A Worked Example: Refining an Antibody Fv Against a Bacterial Single-Stranded DNA-Binding Protein

The target is a single-stranded DNA-binding protein from Bacteroidales, possibly one domain of it. Proteins of this family coat and protect exposed DNA strands. The binder is an antibody Fv, made of a VH and a VL chain.

Target sequence: MENWVNKVELRGNVGFDPKLISLEDGGSFIRFSLATNETFKNRKGELHEETVWHNIIAWNGKNIPDFSQIKKGSYLHVTGRIKSVQYQTKSGTERHTYEIIAVSIKLLDRESLE

Starting binder: VH: EVKLLESGPGLVQPSQTLSLTCTVSGFSLSNYAMSWVRQPPGKGLEWIAAINPFEETKYNSALKSRLSINRDTSKSQVFLKMNSLQTEDTAIYFCTRDLGVGHLAYWGPGTMVTVSS VL: DIQMTQSPPSLSASLGDKVTITCQASQDVDYLVAWYQQKPGKAPRQLIRYATLRALGTPSRFSGSGSGRDFSFSISNVASEDIASYYCLQSYSGYTFGAGTKLEIK

In silico complex, binder last:
């Protein structure tokens, strides 16, 4: 039993074309966005919908399907962990964002999208 | 509250370069794609260009040689440039927040651009 | 490039009618088709996403169907507020709008 937990569970659709990245050491990973929709009521009781993007990174692994199966529009169930990432903008400003490192990805039938 | 507002020159002459700005508030450009869509008077919608959170760009292939889309996330602005304007480029130009799966839920009011001698 | 052939270009309907608009893609676009309503002088509003799912706030009389290359959009029980132009959009590879369908009420 580990003392700490870093676990994310998402279900949604791939939003932009996935990008396959190959490394010099022969490793590869896929990067894609996953869109999830949320419905909520504001303080006035009005229904609103918000779509949230999640940046997904997946390495080859037993619970990760062949990258060619992950396409724009794919309906996926993803589990993973959050990773903080720092980068600099063109102007030199430091920025902070989050990526989700996938532990498992399952392709879902489009007809289960409800 | 999500808001988008286009600004541009209004009237331009043929062969000139169009420069449009979309200023956004209520969300970060670091987390969303943006698209430009135009509509000639009395005609249908035409997608022009998009830029995603990874700064990858896509263009309508018929217009690609004349287009450039850029953004400045620190200013919450997206820019569209179109070279070599023709009268057929007369249209209302919309910016829209793009979630990449045909979900263009937030649109600006549009800005009219007239290309005329 | 993917072409979206939308028909008809215009429709005239009576209140309470059912109308159907179609879009045919030049290649397989899976389920990545959305339908938009645009009222005069306004920005478009998404009604249907993923070919069949109503966006939040879309009345149930609007429906979409299809996959692959052939897509349909229907309005049952047409009402006066449905006077608008309607557009399909494919988002499989780049974005392509159909040419639009103008709905008028007799």

Residues are numbered sequentially along each chain shown. The structures and outcomes described here are all computed, not measured, so whether any variant really binds is unknown.

The site is mostly strand surface with loops at its edges. It offers aromatic residues (F16, W53), basic ones (K19, R31, K72, R110) and acidic ones (D17, E49, E114). In the starting model, VH covers F16 and W53, while VL sits over N13, L47, E49 and R110. Each variant below is compared with the running best, the best design found up to that point.

1. The first variant combines VH E56D + VH D98L + VH V101P. When you put these changes into the binder, predicted affinity for the target rises, and all three carry forward. D56 keeps the salt bridge that E56 made with target K19, and also packs against F16. L98 lies against F16, where D98 had only grazed W53. P101 touches N13, V14, G15, K72 and G73, where V101 touched G15 alone. Replacing a charge with a nonpolar side chain beside an aromatic residue probably helps, but the three effects cannot be separated.

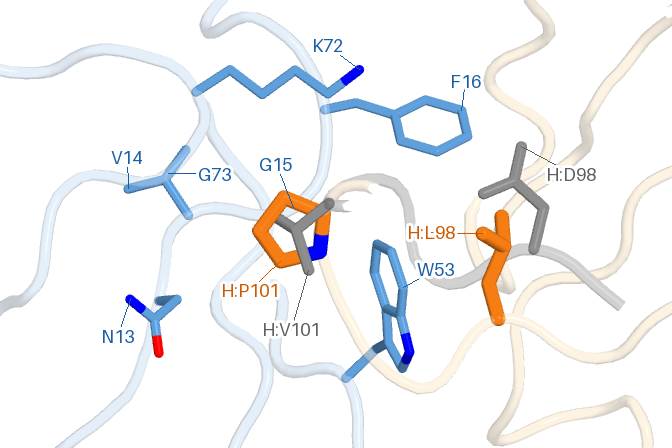
VH V101P and D98L beside target N13, V14, G15, F16, W53, K72 and G73, with old side chains in gray, new ones in orange and target residues in blue. In every panel, a dashed line is a polar contact in that particular model; a bond that most other predictions lack is treated as absent in the text.

2. The next variant is VL Y31V. After this change, the predicted affinity for the target is lower, so Y31 stays. In the running best, the Y31 side chain hydrogen-bonds to target N13 and to the backbone of G73, and it packs on R110 and L113. V31 keeps only the packing on R110. Valine is shorter and cannot hydrogen-bond through its side chain, which likely accounts for the loss.

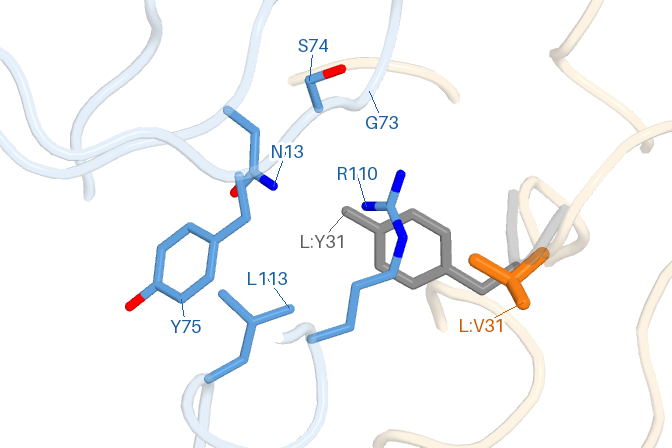
VL Y31V beside target N13, G73, S74, Y75, R110 and L113.

3. The next variant is VH A33V. What it does to predicted binding, relative to the running best, is reduce it greatly, and A33 is kept. A33 packs on target W53; V33 touches both F16 and W53, so the position itself gains contact. Its neighbors lose, however: P53 and F54 of VH both come away from W53, and F54 also leaves S33. The added bulk may crowd a tightly filled spot.

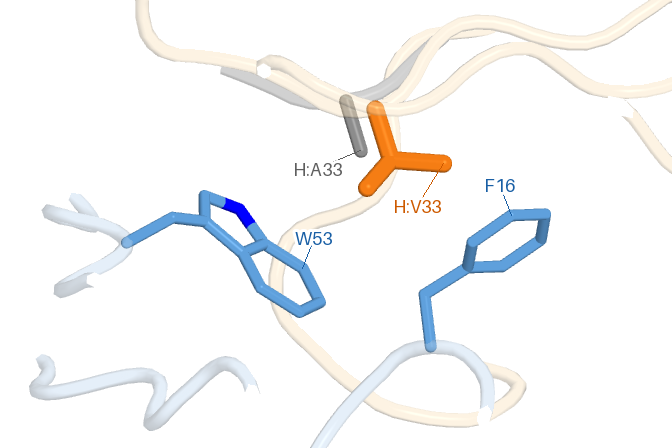
VH A33V beside target F16 and W53.

4. The next variant is VH A50V + VH F54Y + VL Y31F. Under these changes, the predicted affinity of the binder moves sharply downward, and none is kept. V50 packs on target F16, which A50 only approached. Y54 gains side-chain hydrogen bonds to the backbone of W53 and N55 but leaves S33. F31 loses the hydrogen bonds of Y31 to N13 and G73. The missing hydroxyl at VL 31 may contribute, though the combination does not show which change matters most.

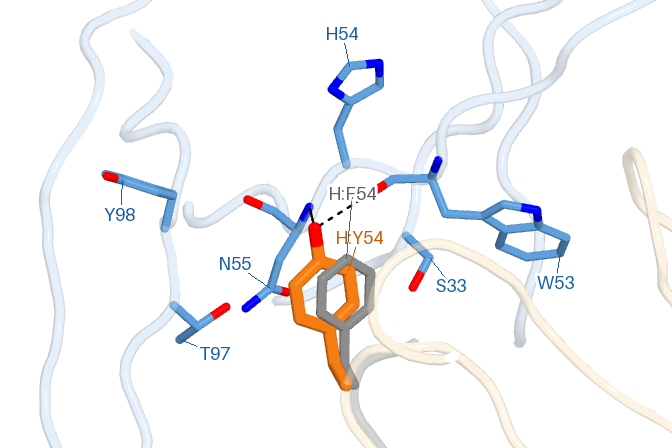
VH F54Y beside target S33, W53, H54, N55, T97 and Y98.

5. The next variant is VL Y92S + VL Y95E. As for this pair, the binder ends up with better predicted binding, and both changes carry forward. Y95 made a hydrogen bond to target K72; E95 makes a salt bridge with it. Position 92 lies at the margin of the contact before and after. An acid facing a lysine is a sensible match and the likelier source of the gain, although the two changes were not tested apart.

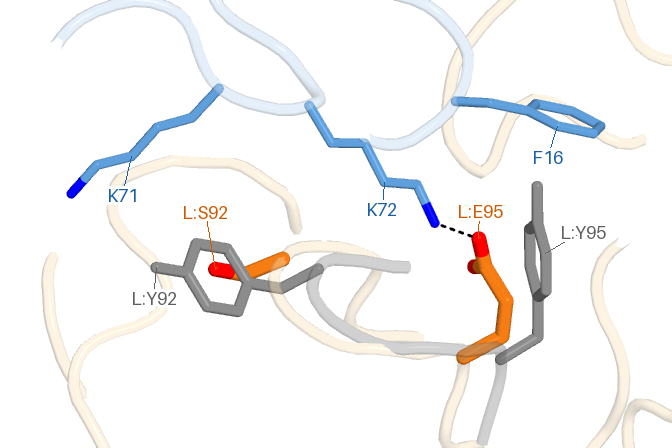
VL Y92S and Y95E beside target F16, K71 and K72.

6. The next variant is VH K58E. When you put this change into the binder, predicted affinity for the target rises again, and E58 carries forward. K58 formed a salt bridge with target D17 and packed on F16. E58 keeps the packing, forms a salt bridge with K72 instead, and hydrogen-bonds through its side chain to the backbone of D17. It also sits close to the like charge of D17, an apparent cost. The new pairing with K72 probably outweighs it.

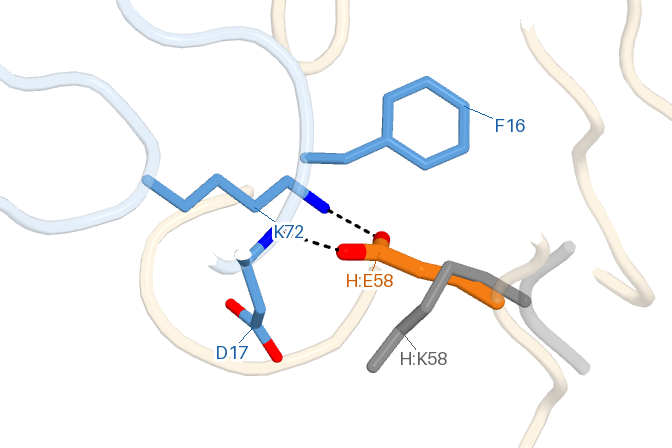
VH K58E beside target F16, D17 and K72.

7. The next variant is VL V33L. After this change, the predicted affinity for the target is about the same, and the running best keeps V33. Neither side chain makes a steady contact with the target. A swap between two nonpolar residues away from the interface would be expected to matter little.

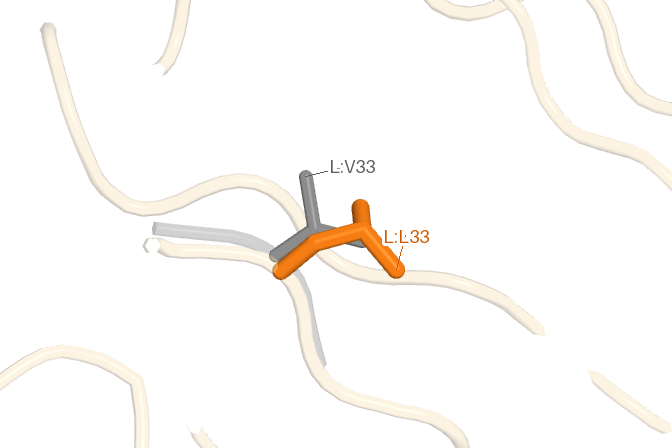
VL V33L, with no target residue close enough to be drawn.

8. The next variant is VH N31D + VH T57I. What the pair does to predicted binding, relative to the running best, is essentially nothing, and neither change is adopted. Residue 31 stays at the fringe of target W53, and residue 57 at the fringe of F16, whichever side chains they carry. Such marginal positions probably have little leverage on binding.

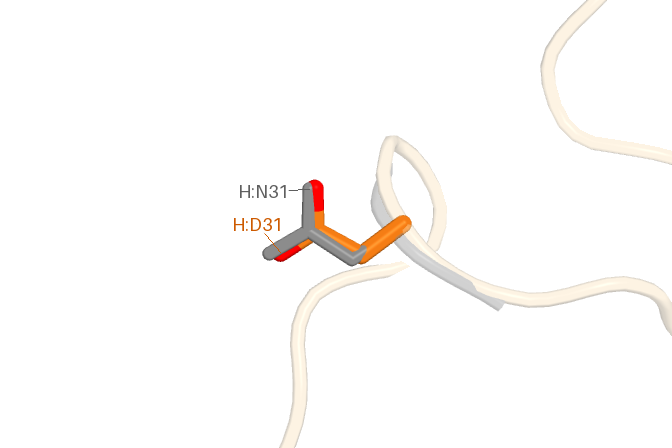
VH N31D, with no target residue close enough to be drawn.

9. The next variant is VH T57I + VL V33L. Under these changes, the predicted affinity of the binder hardly moves, and the running best stands. I57 remains only near target F16, as T57 was, and L33 is still out of steady contact. Extra nonpolar bulk probably gains little where it finds no surface to cover.

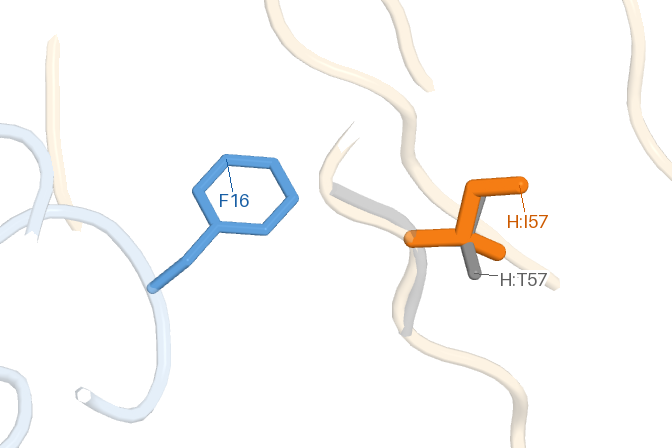
VH T57I beside target F16.

10. The next variant is VH Y32F. As for this change, the binder ends up binding about as well as before, by prediction, and Y32 is retained. Y32 packs on target T51, while F32 lies loosely near T51 and W53. The two side chains differ by one hydroxyl, which makes no hydrogen bond to the target in the running best, so its removal plausibly costs little.

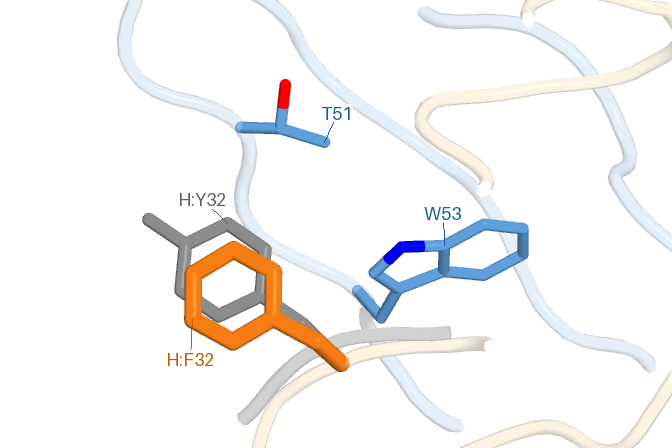
VH Y32F beside target T51 and W53.

11. The next variant is VL Y31K + VL S91A. When you put these changes into the binder, predicted affinity for the target roughly holds, and neither is adopted. Y31 hydrogen-bonds to the backbone of target G73 and packs on R110 and L113. K31 gives that up for packing and a salt bridge with E111. Residue 91 stays marginal near K72. A long, polar side chain at VL 31 may still find partners where a short valine could not.

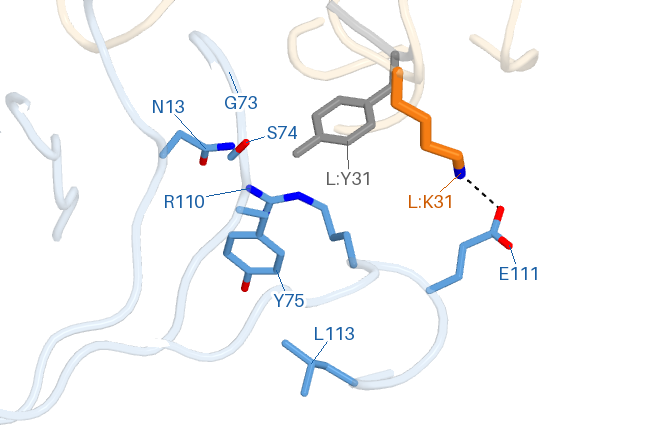
VL Y31K beside target N13, G73, S74, Y75, R110, E111 and L113.

12. The next variant is VH A50L + VL E95V. After these changes, the predicted affinity for the target is lower, and both are dropped. L50 packs on target F16, just as A50 does. V95 loses the salt bridge with K72, and L98 of VH loses its packing on F16 and its backbone hydrogen bond to W53. Removing the acid opposite K72 is a likely contributor, but added bulk at VH 50 could share the blame.

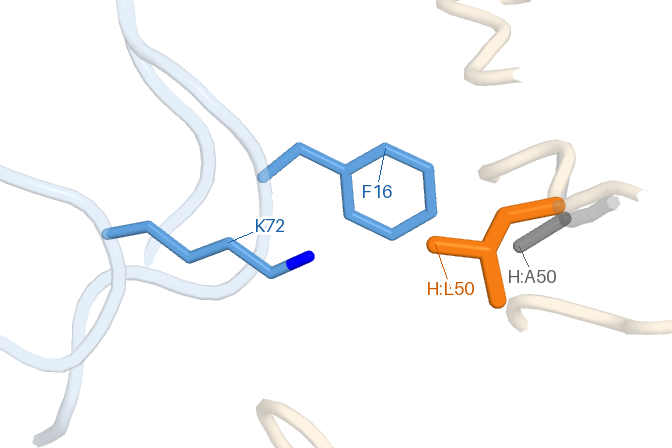
VH A50L beside target F16 and K72.

13. The next variant is VH P53Y + VL Y50F. What the pair does to predicted binding, relative to the running best, is reduce it severely, and neither is kept. Y53 packs on target W53, H54 and N55 and hydrogen-bonds to the backbone of N55, yet its neighbor F54 loses S33, W53 and H54. F50 keeps its packing on N13 and L113 but loses the hydrogen bond to N13. The larger Y53 may displace F54, though the pair leaves the shares unsettled.

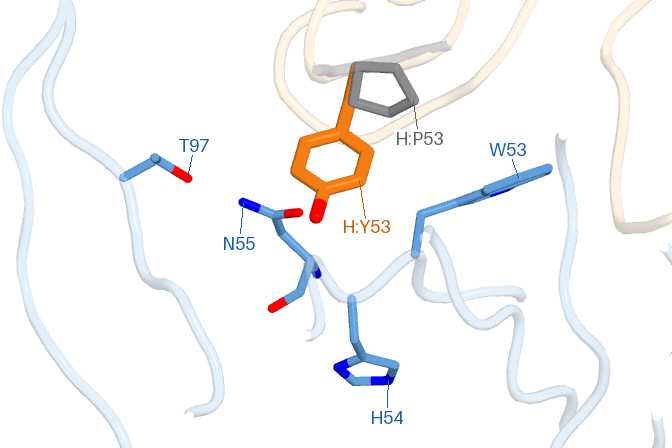
VH P53Y beside target W53, H54, N55 and T97.

14. The next variant is VH N31D + VL Y31R + VL L53G. Under these changes, the predicted affinity of the binder stays about level, and the running best is unchanged. R31 of VL packs on target R110 and E111, losing L113 and the hydrogen bond to G73. G53 gives up packing on L113 and E114, while D31 of VH remains marginal. Attraction between R31 and the acidic E111 may help offset what is lost.

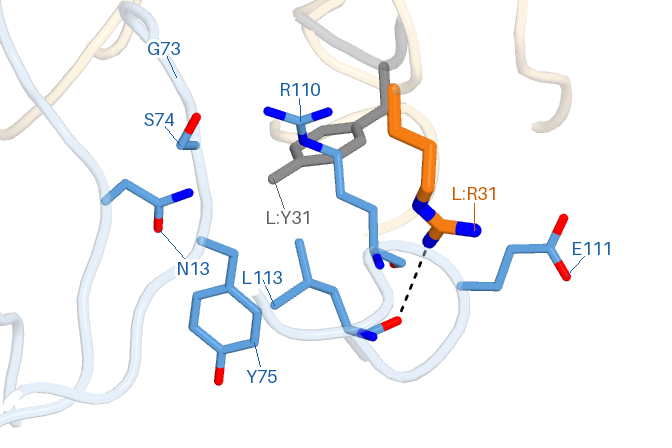
VL Y31R beside target N13, G73, S74, Y75, R110, E111 and L113.

15. The next variant is VH N52I + VL L53R. As for this pair, the binder ends up with far worse predicted binding, and both changes are rejected. I52 packs on target F16 as N52 does. R53 trades packing on L113 and E114 for side-chain hydrogen bonds to the backbone of R110 and L113. Y32 of VH loses T51 and F54 loses S33, but other hydrogen bonds appear around E49 and E50. The contacts do not explain so large a drop.

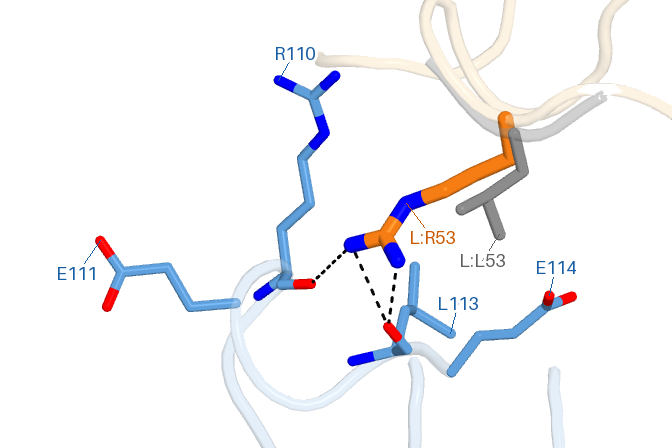
VL L53R beside target R110, E111, L113 and E114.

16. The next variant is VH T57I + VL Y31K. When you put these changes into the binder, predicted affinity for the target stays much the same, and neither is taken up. I57 is again peripheral to target F16. This time K31 packs only on R110, without a salt bridge to E111, and loses L113 and the hydrogen bond to G73. The contacts alone do not show what makes up for that loss.

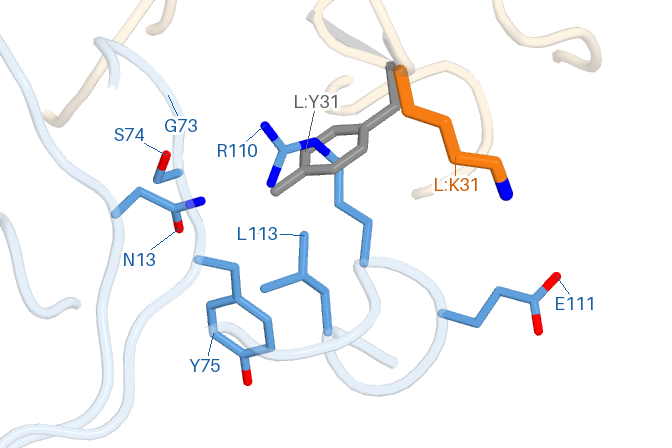
VL Y31K beside target N13, G73, S74, Y75, R110, E111 and L113.

17. The next variant is VH G100Y + VL S91E + VL S92E. After these changes, the predicted affinity for the target is much lower, and all three are discarded. G100 sits near target A35 and W53; Y100 packs on N37 instead. Nearby, L98 loses its backbone hydrogen bond to W53, and P101 loses V14. The new acids stay near K72 without forming salt bridges. A bulky side chain in place of glycine may disturb the loop, but the changes were not separated.

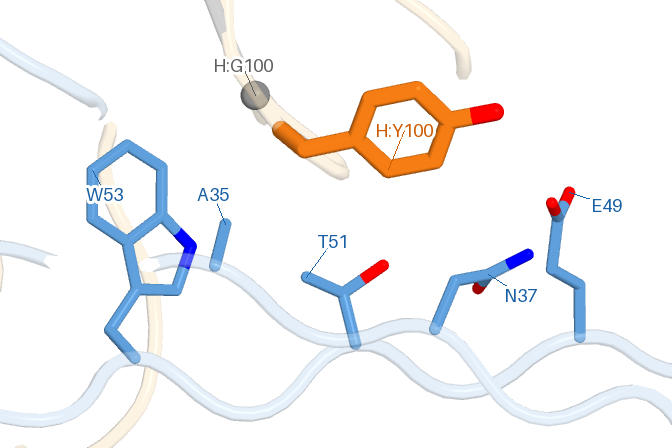
VH G100Y beside target A35, N37, E49, T51 and W53.

The overall best is therefore the variant reached with VH K58E. It carries VH E56D, K58E, D98L and V101P with VL Y92S and Y95E, and its predicted affinity is far above that of the starting binder.

Final binder: VH: EVKLLESGPGLVQPSQTLSLTCTVSGFSLSNYAMSWVRQPPGKGLEWIAAINPFEDTEYNSALKSRLSINRDTSKSQVFLKMNSLQTEDTAIYFCTRLLGPGHLAYWGPGTMVTVSS VL: DIQMTQSPPSLSASLGDKVTITCQASQDVDYLVAWYQQKPGKAPRQLIRYATLRALGTPSRFSGSGSGRDFSFSISNVASEDIASYYCLQSSSGETFGAGTKLEIK

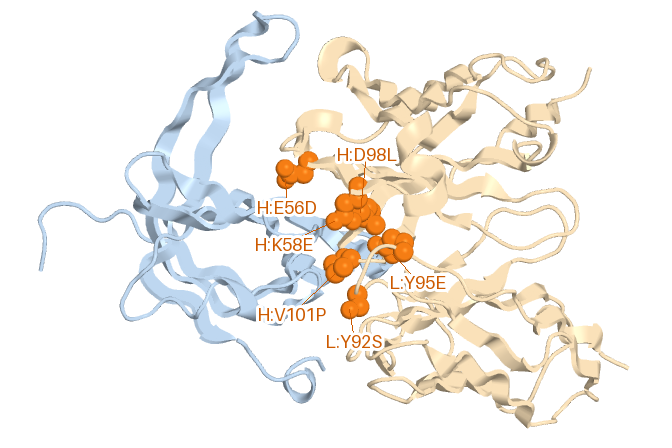
The whole final complex, with the target in pale blue, the binder in pale orange, and the side chains that differ from the start as orange spheres.

What this target wants from a binder, as far as the predictions show, is a close nonpolar fit over F16 and W53, with acids facing the lysines around it. On VH, they favor a small alanine at 33, where valine alone is costly. Alanine at 50, proline at 53 and phenylalanine at 54 also look worth keeping, though larger or more polar replacements there were tried only in combinations. Leucine at 98 and proline at 101 came in with a successful group, as did aspartate at 56, which pairs with K19.

K72 is the clearest charged partner. Glutamate at VH 58 is supported by a change made alone, and glutamate at VL 95 by a gain and a later loss, each in company. More acid is not automatically better: glutamates at VL 91 and 92 formed no salt bridge and appeared in a much weaker variant.

At VL 31, the predictions favor tyrosine but tolerate lysine or arginine; valine is worse. Tyrosine at VL 50 can both pack and hydrogen-bond. VH 31, 32 and 57 and VL 33 seem forgiving of the changes tried. Above all, the predictions advise against adding bulk in the packed VH center or at G100 merely to gain a contact, because neighboring residues can lose theirs.